# Shaping a nanobody against an IclR-type helix-turn-helix protein

A tryptophan in a loop marks the binding site on this target, an HTH iclR-type domain-containing protein from Streptosporangiaceae. The site also includes a second tryptophan and several acidic side chains on helices.

Target sequence: MAMSEERSPDVQALSDADTRVYEAVAGLAVDGRTATVEEVVQATALPEDAVRRSVATLAEAGWLEEDGGAYALGPHDWGVDR

Starting nanobody (VHH): QVQLQESGGGLVQPGGSLRLSCAASGFTFSDYEMNWVRQAPEKGLEWVSAIFDSSGIPYYKDSVKGRFTVSRDNAKNTLYLQMNSLKPEDAAQYYCAKHALSYSGPKYYRGQGTQVTVSS

All structures here are predicted, and the outcomes are computed from them rather than measured. Numbering runs sequentially along each chain and follows no antibody scheme.

Initially, the binder's CDR3 lies against target Q12 through S15 and W63, its CDR2 meets the helix bearing Y22 and E23, and its framework covers W78. Every substitution is in the binder, and each variant is built from and compared with the best design so far.

## S54->H/Y103->I/G105->K

Binder Y103 nestles among target Q12, A13, L14 and T57 and hydrogen-bonds to S15 and D18. Binder S54 grazes target T19 and E23, while G105 grazes A61 and W63. What happens when all three change?

Computed binding goes down, and no reliable pose emerges. Losing the tyrosine's contacts is a plausible cause, though no substitution is isolated.

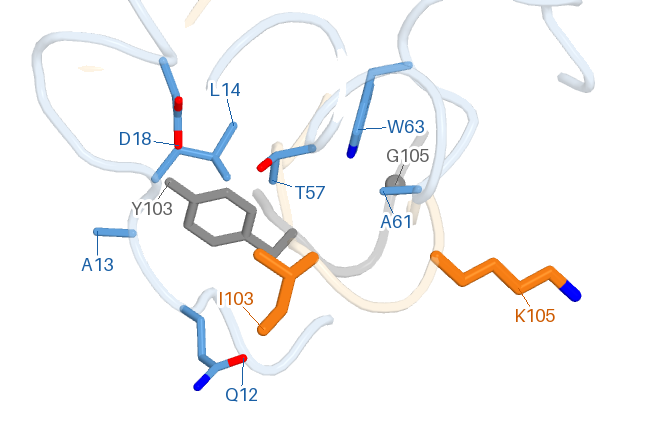
Y103->I/G105->K near target L14, D18 and W63, with old side chains gray, new ones orange and target residues blue. These views use one predicted model apiece and draw its polar contacts as dashes; the text goes by what most predictions agree on, which may be fewer bonds.

## I57->K/H99->L

Binder I57 has no lasting target contact, whereas H99 rests against target W63 and W78. How do lysine and leucine fare?

The pair is predicted to be helpful and is carried forward. L99 retains only W63, K57 stays free, and binder Y59 gains contact with target V30. Nonpolar leucine may suit the tryptophan surface better, but either substitution could be responsible.

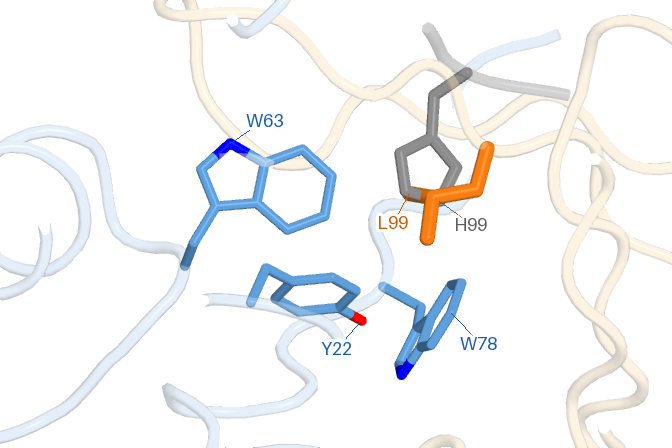
H99->L with target Y22, W63 and W78.

## S54->L/S102->F

Binder S54 now hydrogen-bonds to target E23, and the backbone of S102 to target W63. What if both serines become hydrophobic?

The modelled interaction gets much weaker, with no dependable placement of the binder. The contacts do not reveal why.

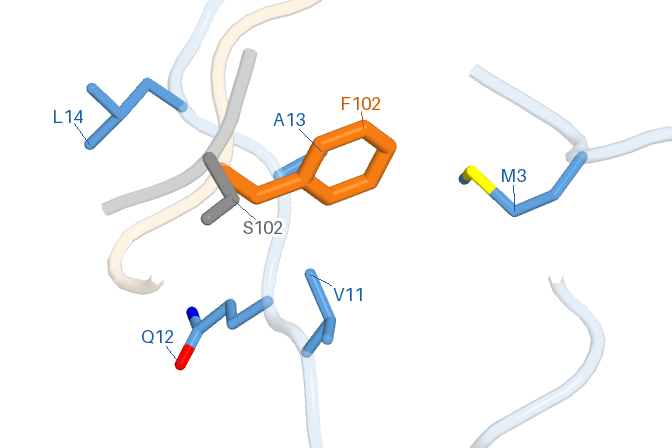
S102->F beside target V11, Q12 and A13.

## N35->H/Y103->D

Binder N35 touches target W78, and Y103 bonds to target S15 and D18. What do histidine and aspartate do here?

They are expected to hurt badly, and the pose becomes uncertain. Aspartate removes the ring and may be repelled by D18, although H35 could contribute.

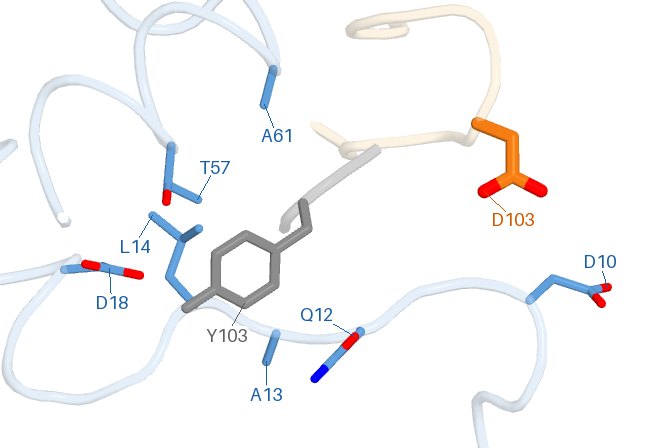
Y103->D, overlaid on the earlier pose, with target Q12, L14 and D18.

## S54->L/A100->Y

With binder S54 bonded to target E23 and A100 just brushing target W63, what follows from enlarging both?

Computed binding drops sharply, leaving no trustworthy pose. Tyrosine might disturb the shape of CDR3, but no contacts confirm this.

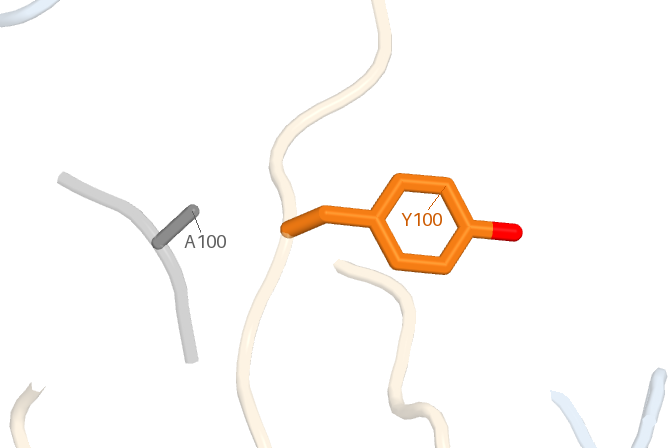
A100->Y, overlaid on the earlier pose, with no target residue near enough to draw.

## L101->V/G105->P

Binder L101 pairs its backbone with target L14 and leans on Y22 and W63, while G105 skims target A61 and W63. How do valine and proline compare?

The variant is predicted to be very harmful and cannot be placed reliably. Both residues restrict the backbone, which could distort the loop's pairing with L14.

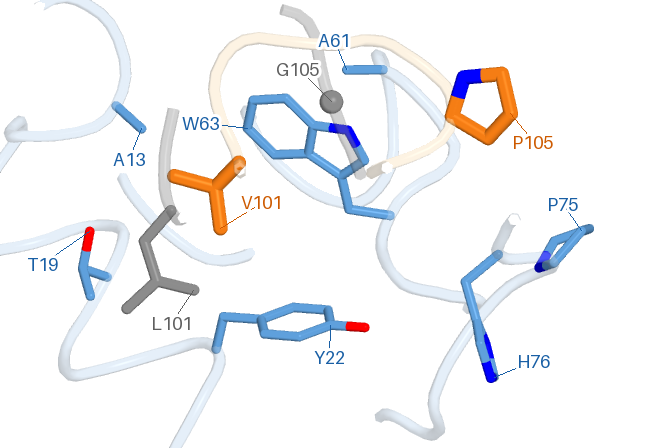
L101->V/G105->P near target Y22, A61 and W63.

## D53->A/S54->L/A100->D

Binder D53 sits near the similarly charged target E23, S54 bonds to that glutamate, and A100 grazes target W63. Which way does this combination move binding?

The modelled interaction gets stronger, and all three substitutions are kept. The backbones of binder A53, L54 and S55 now hydrogen-bond to E23, as does the S55 side chain. L54 lies against target T19, R20 and E23, while D100 hardly reaches W63. Relieving charge repulsion probably lets CDR2 settle around the glutamate, which might explain why L54 fares differently here.

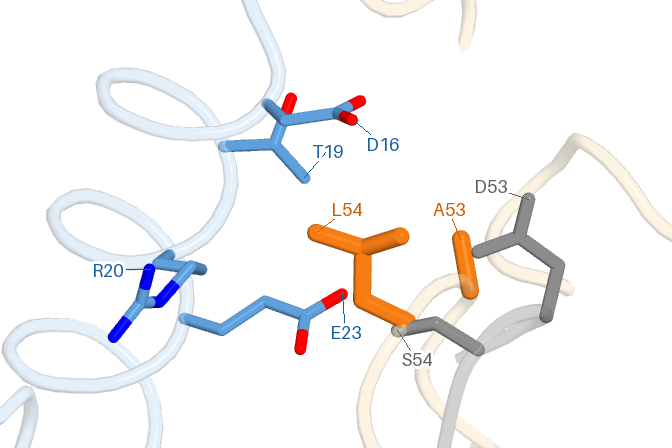
D53->A/S54->L with target T19, R20 and E23.

## Y103->W/S104->L

Binder Y103 fits among target L14, D18 and T57, and S104 lightly touches target A61. What comes of larger side chains?

Predicted binding falls steeply, without a credible pose. Tryptophan may be too bulky, and it lacks tyrosine's hydroxyl. The leucine's share is unknown.

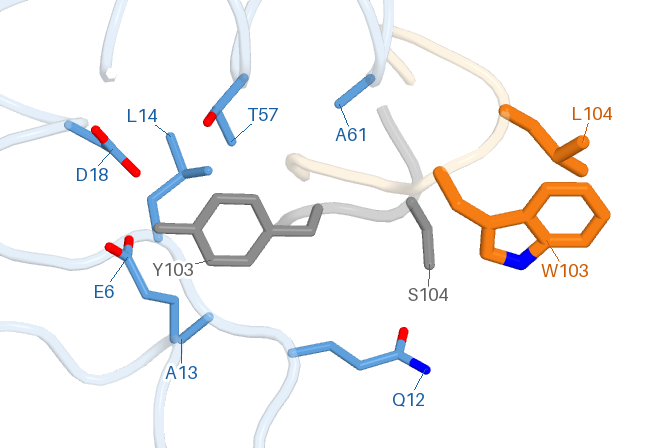
Y103->W/S104->L, overlaid on the earlier pose, near target D18, T57 and A61.

## L99->P/S104->E

Binder L99 rests on target W63, with S104 at the edge of target A61. Do proline and glutamate help or hurt?

They are expected to hurt. P99 keeps W63, E104 reaches target V11, and binder A97 and Y108 gain target W78 and H76, respectively. However, binder S55 loses its hydrogen bonds to E23, which may outweigh the added packing.

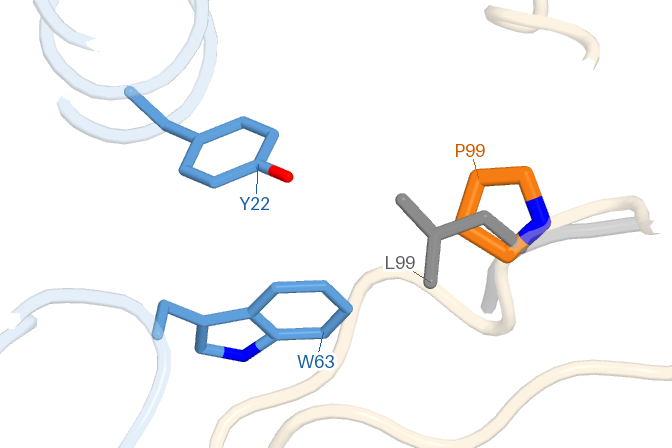
L99->P beside target Y22 and W63.

## F29->I/L99->P

What if the same replacement of L99, against target W63, accompanies one at binder F29, which has no persistent target contact?

Computed binding goes far down. I29 stays off the target and P99 still meets W63, but binder S55 again releases E23, and L54 leaves T19. The repeated loss suggests that proline shifts how the binder sits.

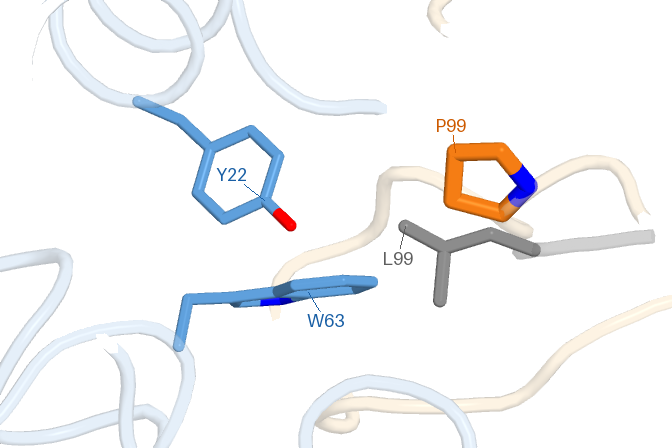
L99->P with target Y22 and W63.

## S102->L/G105->M

Binder S102 bonds through its backbone to target W63, and G105 brushes target A61 and W63. What does hydrophobic bulk do here?

The modelled interaction weakens greatly, and no convincing pose remains. The loop may need glycine's flexibility or small size at 105, although that substitution is not tested alone.

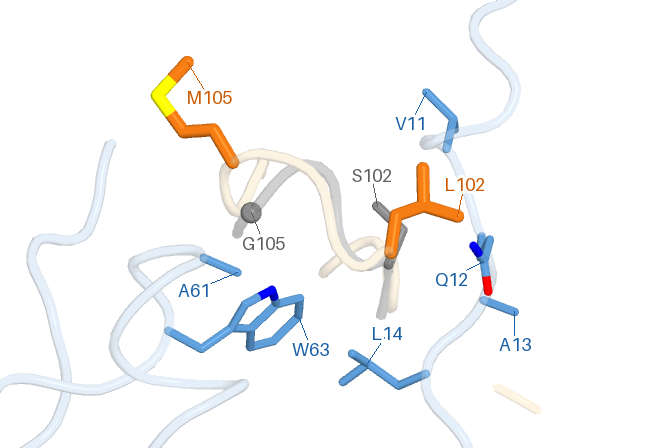
S102->L/G105->M near target V11, A61 and W63.

## L101->M/S102->F

Binder L101 contacts target L14, Y22 and W63, and S102 offers its backbone to W63. How do methionine and phenylalanine perform?

Computed binding goes up, making this the best design so far. M101 preserves leucine's contacts, and F102 keeps the backbone bond while covering target V11, Q12 and A13. Binder K57 also reaches target V30, though contacts with target T19 and G62 lapse. The ring's added packing may help, but its earlier showing in S54->L/S102->F suggests that context matters.

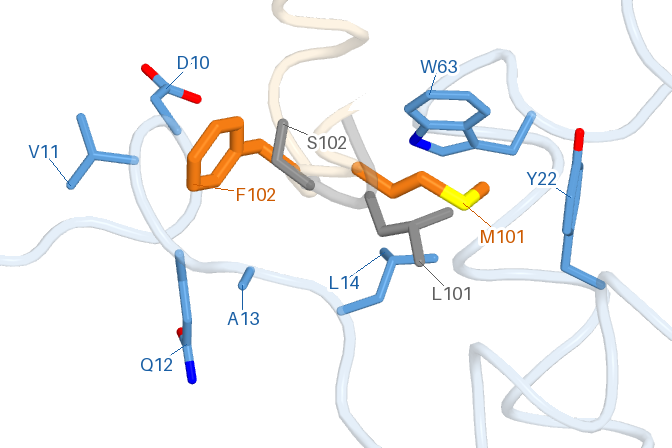
L101->M/S102->F among target V11, L14, Y22 and W63.

## L99->T/Y103->F

Binder L99 touches target W63, and Y103 hydrogen-bonds to target S15 and D18. What if the first position gains a hydroxyl and the second loses one?

This is predicted to be strongly harmful. T99 retains W63, and F103 keeps its backbone bond to target Q12 but loses the bonds to S15 and D18. The missing hydroxyl probably costs more than new packing elsewhere returns.

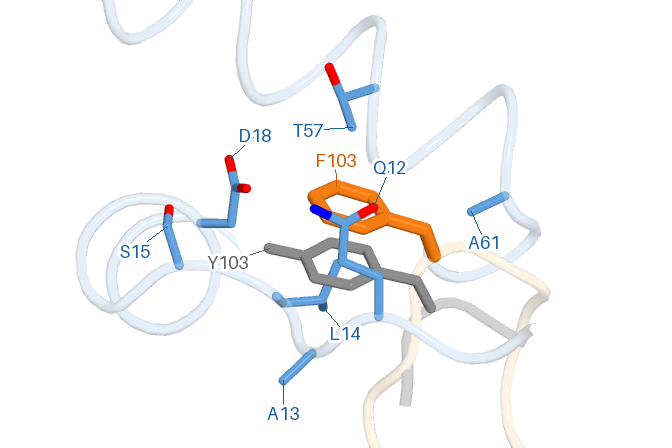
Y103->F with target S15, D18 and T57.

## Y103->F/S104->M/Y108->L

Binder Y103 bonds to target S15 and D18, S104 now bonds to the backbone of target D10, and Y108 lies on target W78. What results from removing all three hydroxyls?

The modelled interaction becomes far weaker. M104 and L108 still touch D10 and W78, but the hydrogen bonds to D10, S15 and D18 vanish. Packing apparently cannot replace them.

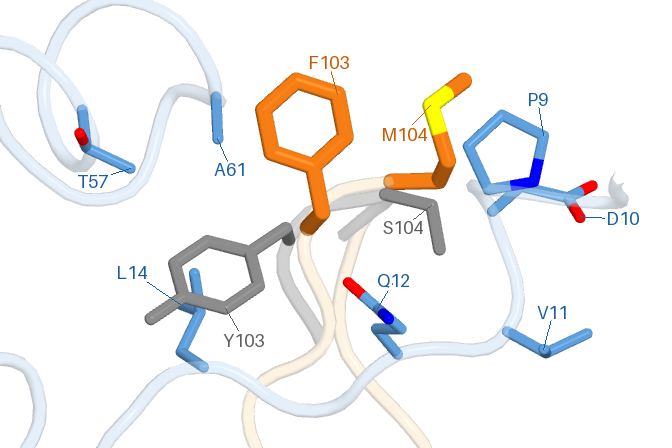
Y103->F/S104->M near target D10, L14 and T57.

## Y103->V/S104->R

How do valine and arginine serve where binder Y103 engages target S15 and D18, and S104 engages target D10?

They are expected to hurt severely, and the binder's position is unresolved. Valine is likely too short to fill the tyrosine's place and cannot form its side-chain bonds.

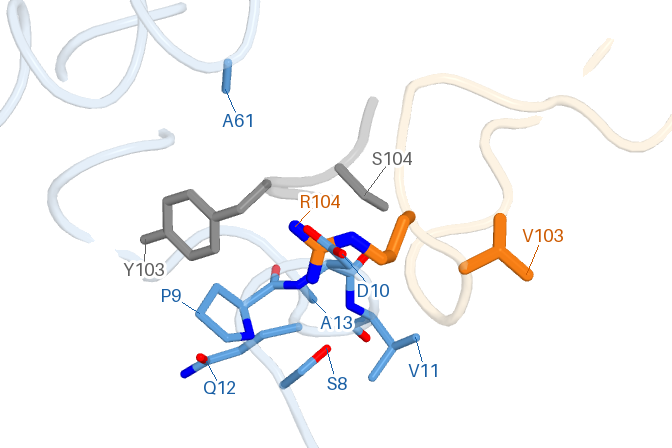
Y103->V/S104->R, overlaid on the earlier pose, with target D10, V11 and Q12.

## A53->K/F102->L

Binder A53 and F102 bond through their backbones to target E23 and W63, respectively, and F102 covers target V11 through A13. What changes with lysine and leucine?

The pair is predicted to be harmless but no real gain, so it is not kept. Both backbone bonds survive, and L102 shifts to target D10. Elsewhere, binder F52 and L54 gain packing, while E33 loses hydrogen bonds to target Y22 and H76. Gains and losses may roughly cancel.

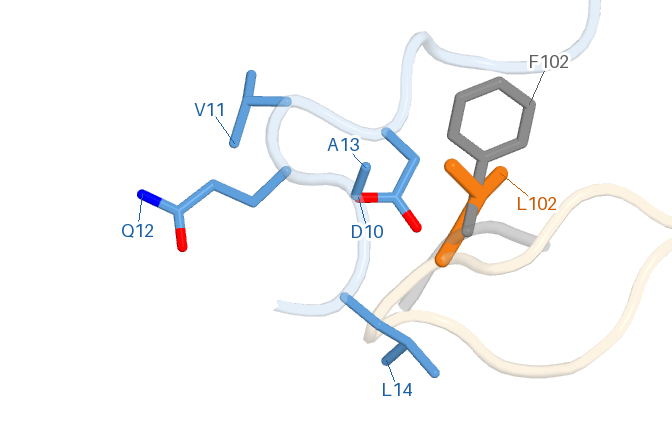
F102->L beside target D10, V11 and Q12.

## F52->Y/S55->D

Binder F52 sits against target Y22, A26 and L73, and the S55 backbone bonds to target E23. What does more polarity bring?

Computed binding declines greatly. Y52 retains only A26, D55 disengages, and binder A53 and E33 lose their hydrogen bonds to the target. Repulsion between D55 and E23 is a likely cause, though the added hydroxyl could also interfere.

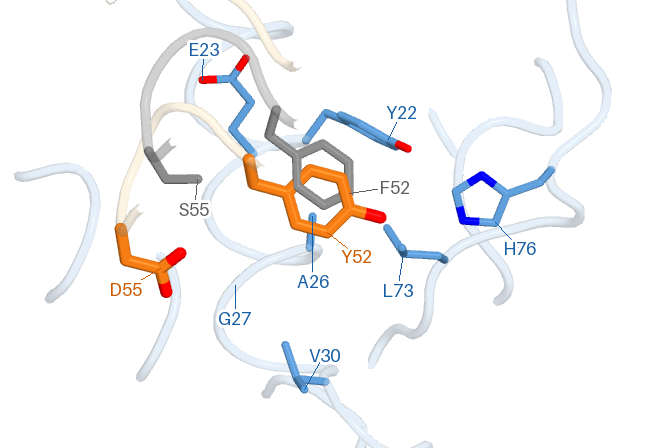
F52->Y/S55->D with target Y22, E23, A26 and L73.

## The overall best design

The best design combines D53->A/S54->L/I57->K/H99->L/A100->D/L101->M/S102->F. Its predicted binding is far stronger than the start's, and its interface is modelled with confidence.

Final sequence: QVQLQESGGGLVQPGGSLRLSCAASGFTFSDYEMNWVRQAPEKGLEWVSAIFALSGKPYYKDSVKGRFTVSRDNAKNTLYLQMNSLKPEDAAQYYCAKLDMFYSGPKYYRGQGTQVTVSS

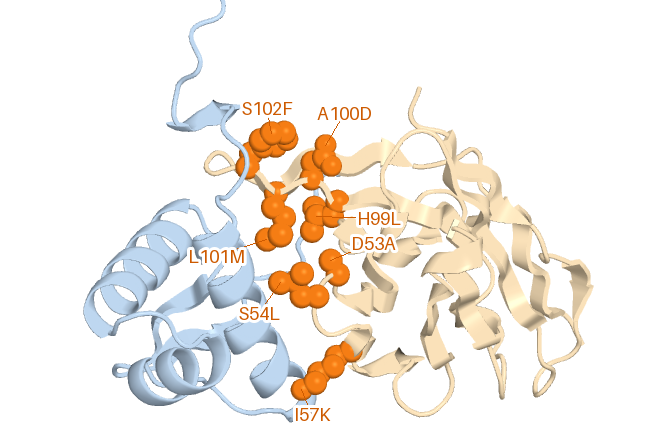
The final complex, with the target pale blue, the binder pale orange and side chains that differ from the start as orange spheres.

## What this target wants from a binder

In CDR3, the predictions favor tyrosine at 103, whose ring meets target L14 and T57 while its hydroxyl bonds to S15 and D18. Every variant replacing it fares worse, though always alongside other substitutions. They also favor hydrophobic L99 and M101 against target W63, phenylalanine or leucine at 102, and S104 bonded to target D10. Binder Y108 covers target W78.

In CDR2, the favored arrangement points the backbone of 53 through 55 at target E23, with F52 and Y59 on the nonpolar patch around target L73. From CDR1, E33 adds hydrogen bonds to target Y22 and H76.

The predictions argue against acidic side chains near target D18 or E23, proline at binder 99, and replacing binder G105. Since substitutions come in groups, these preferences remain inferences that may depend on the surrounding sequence.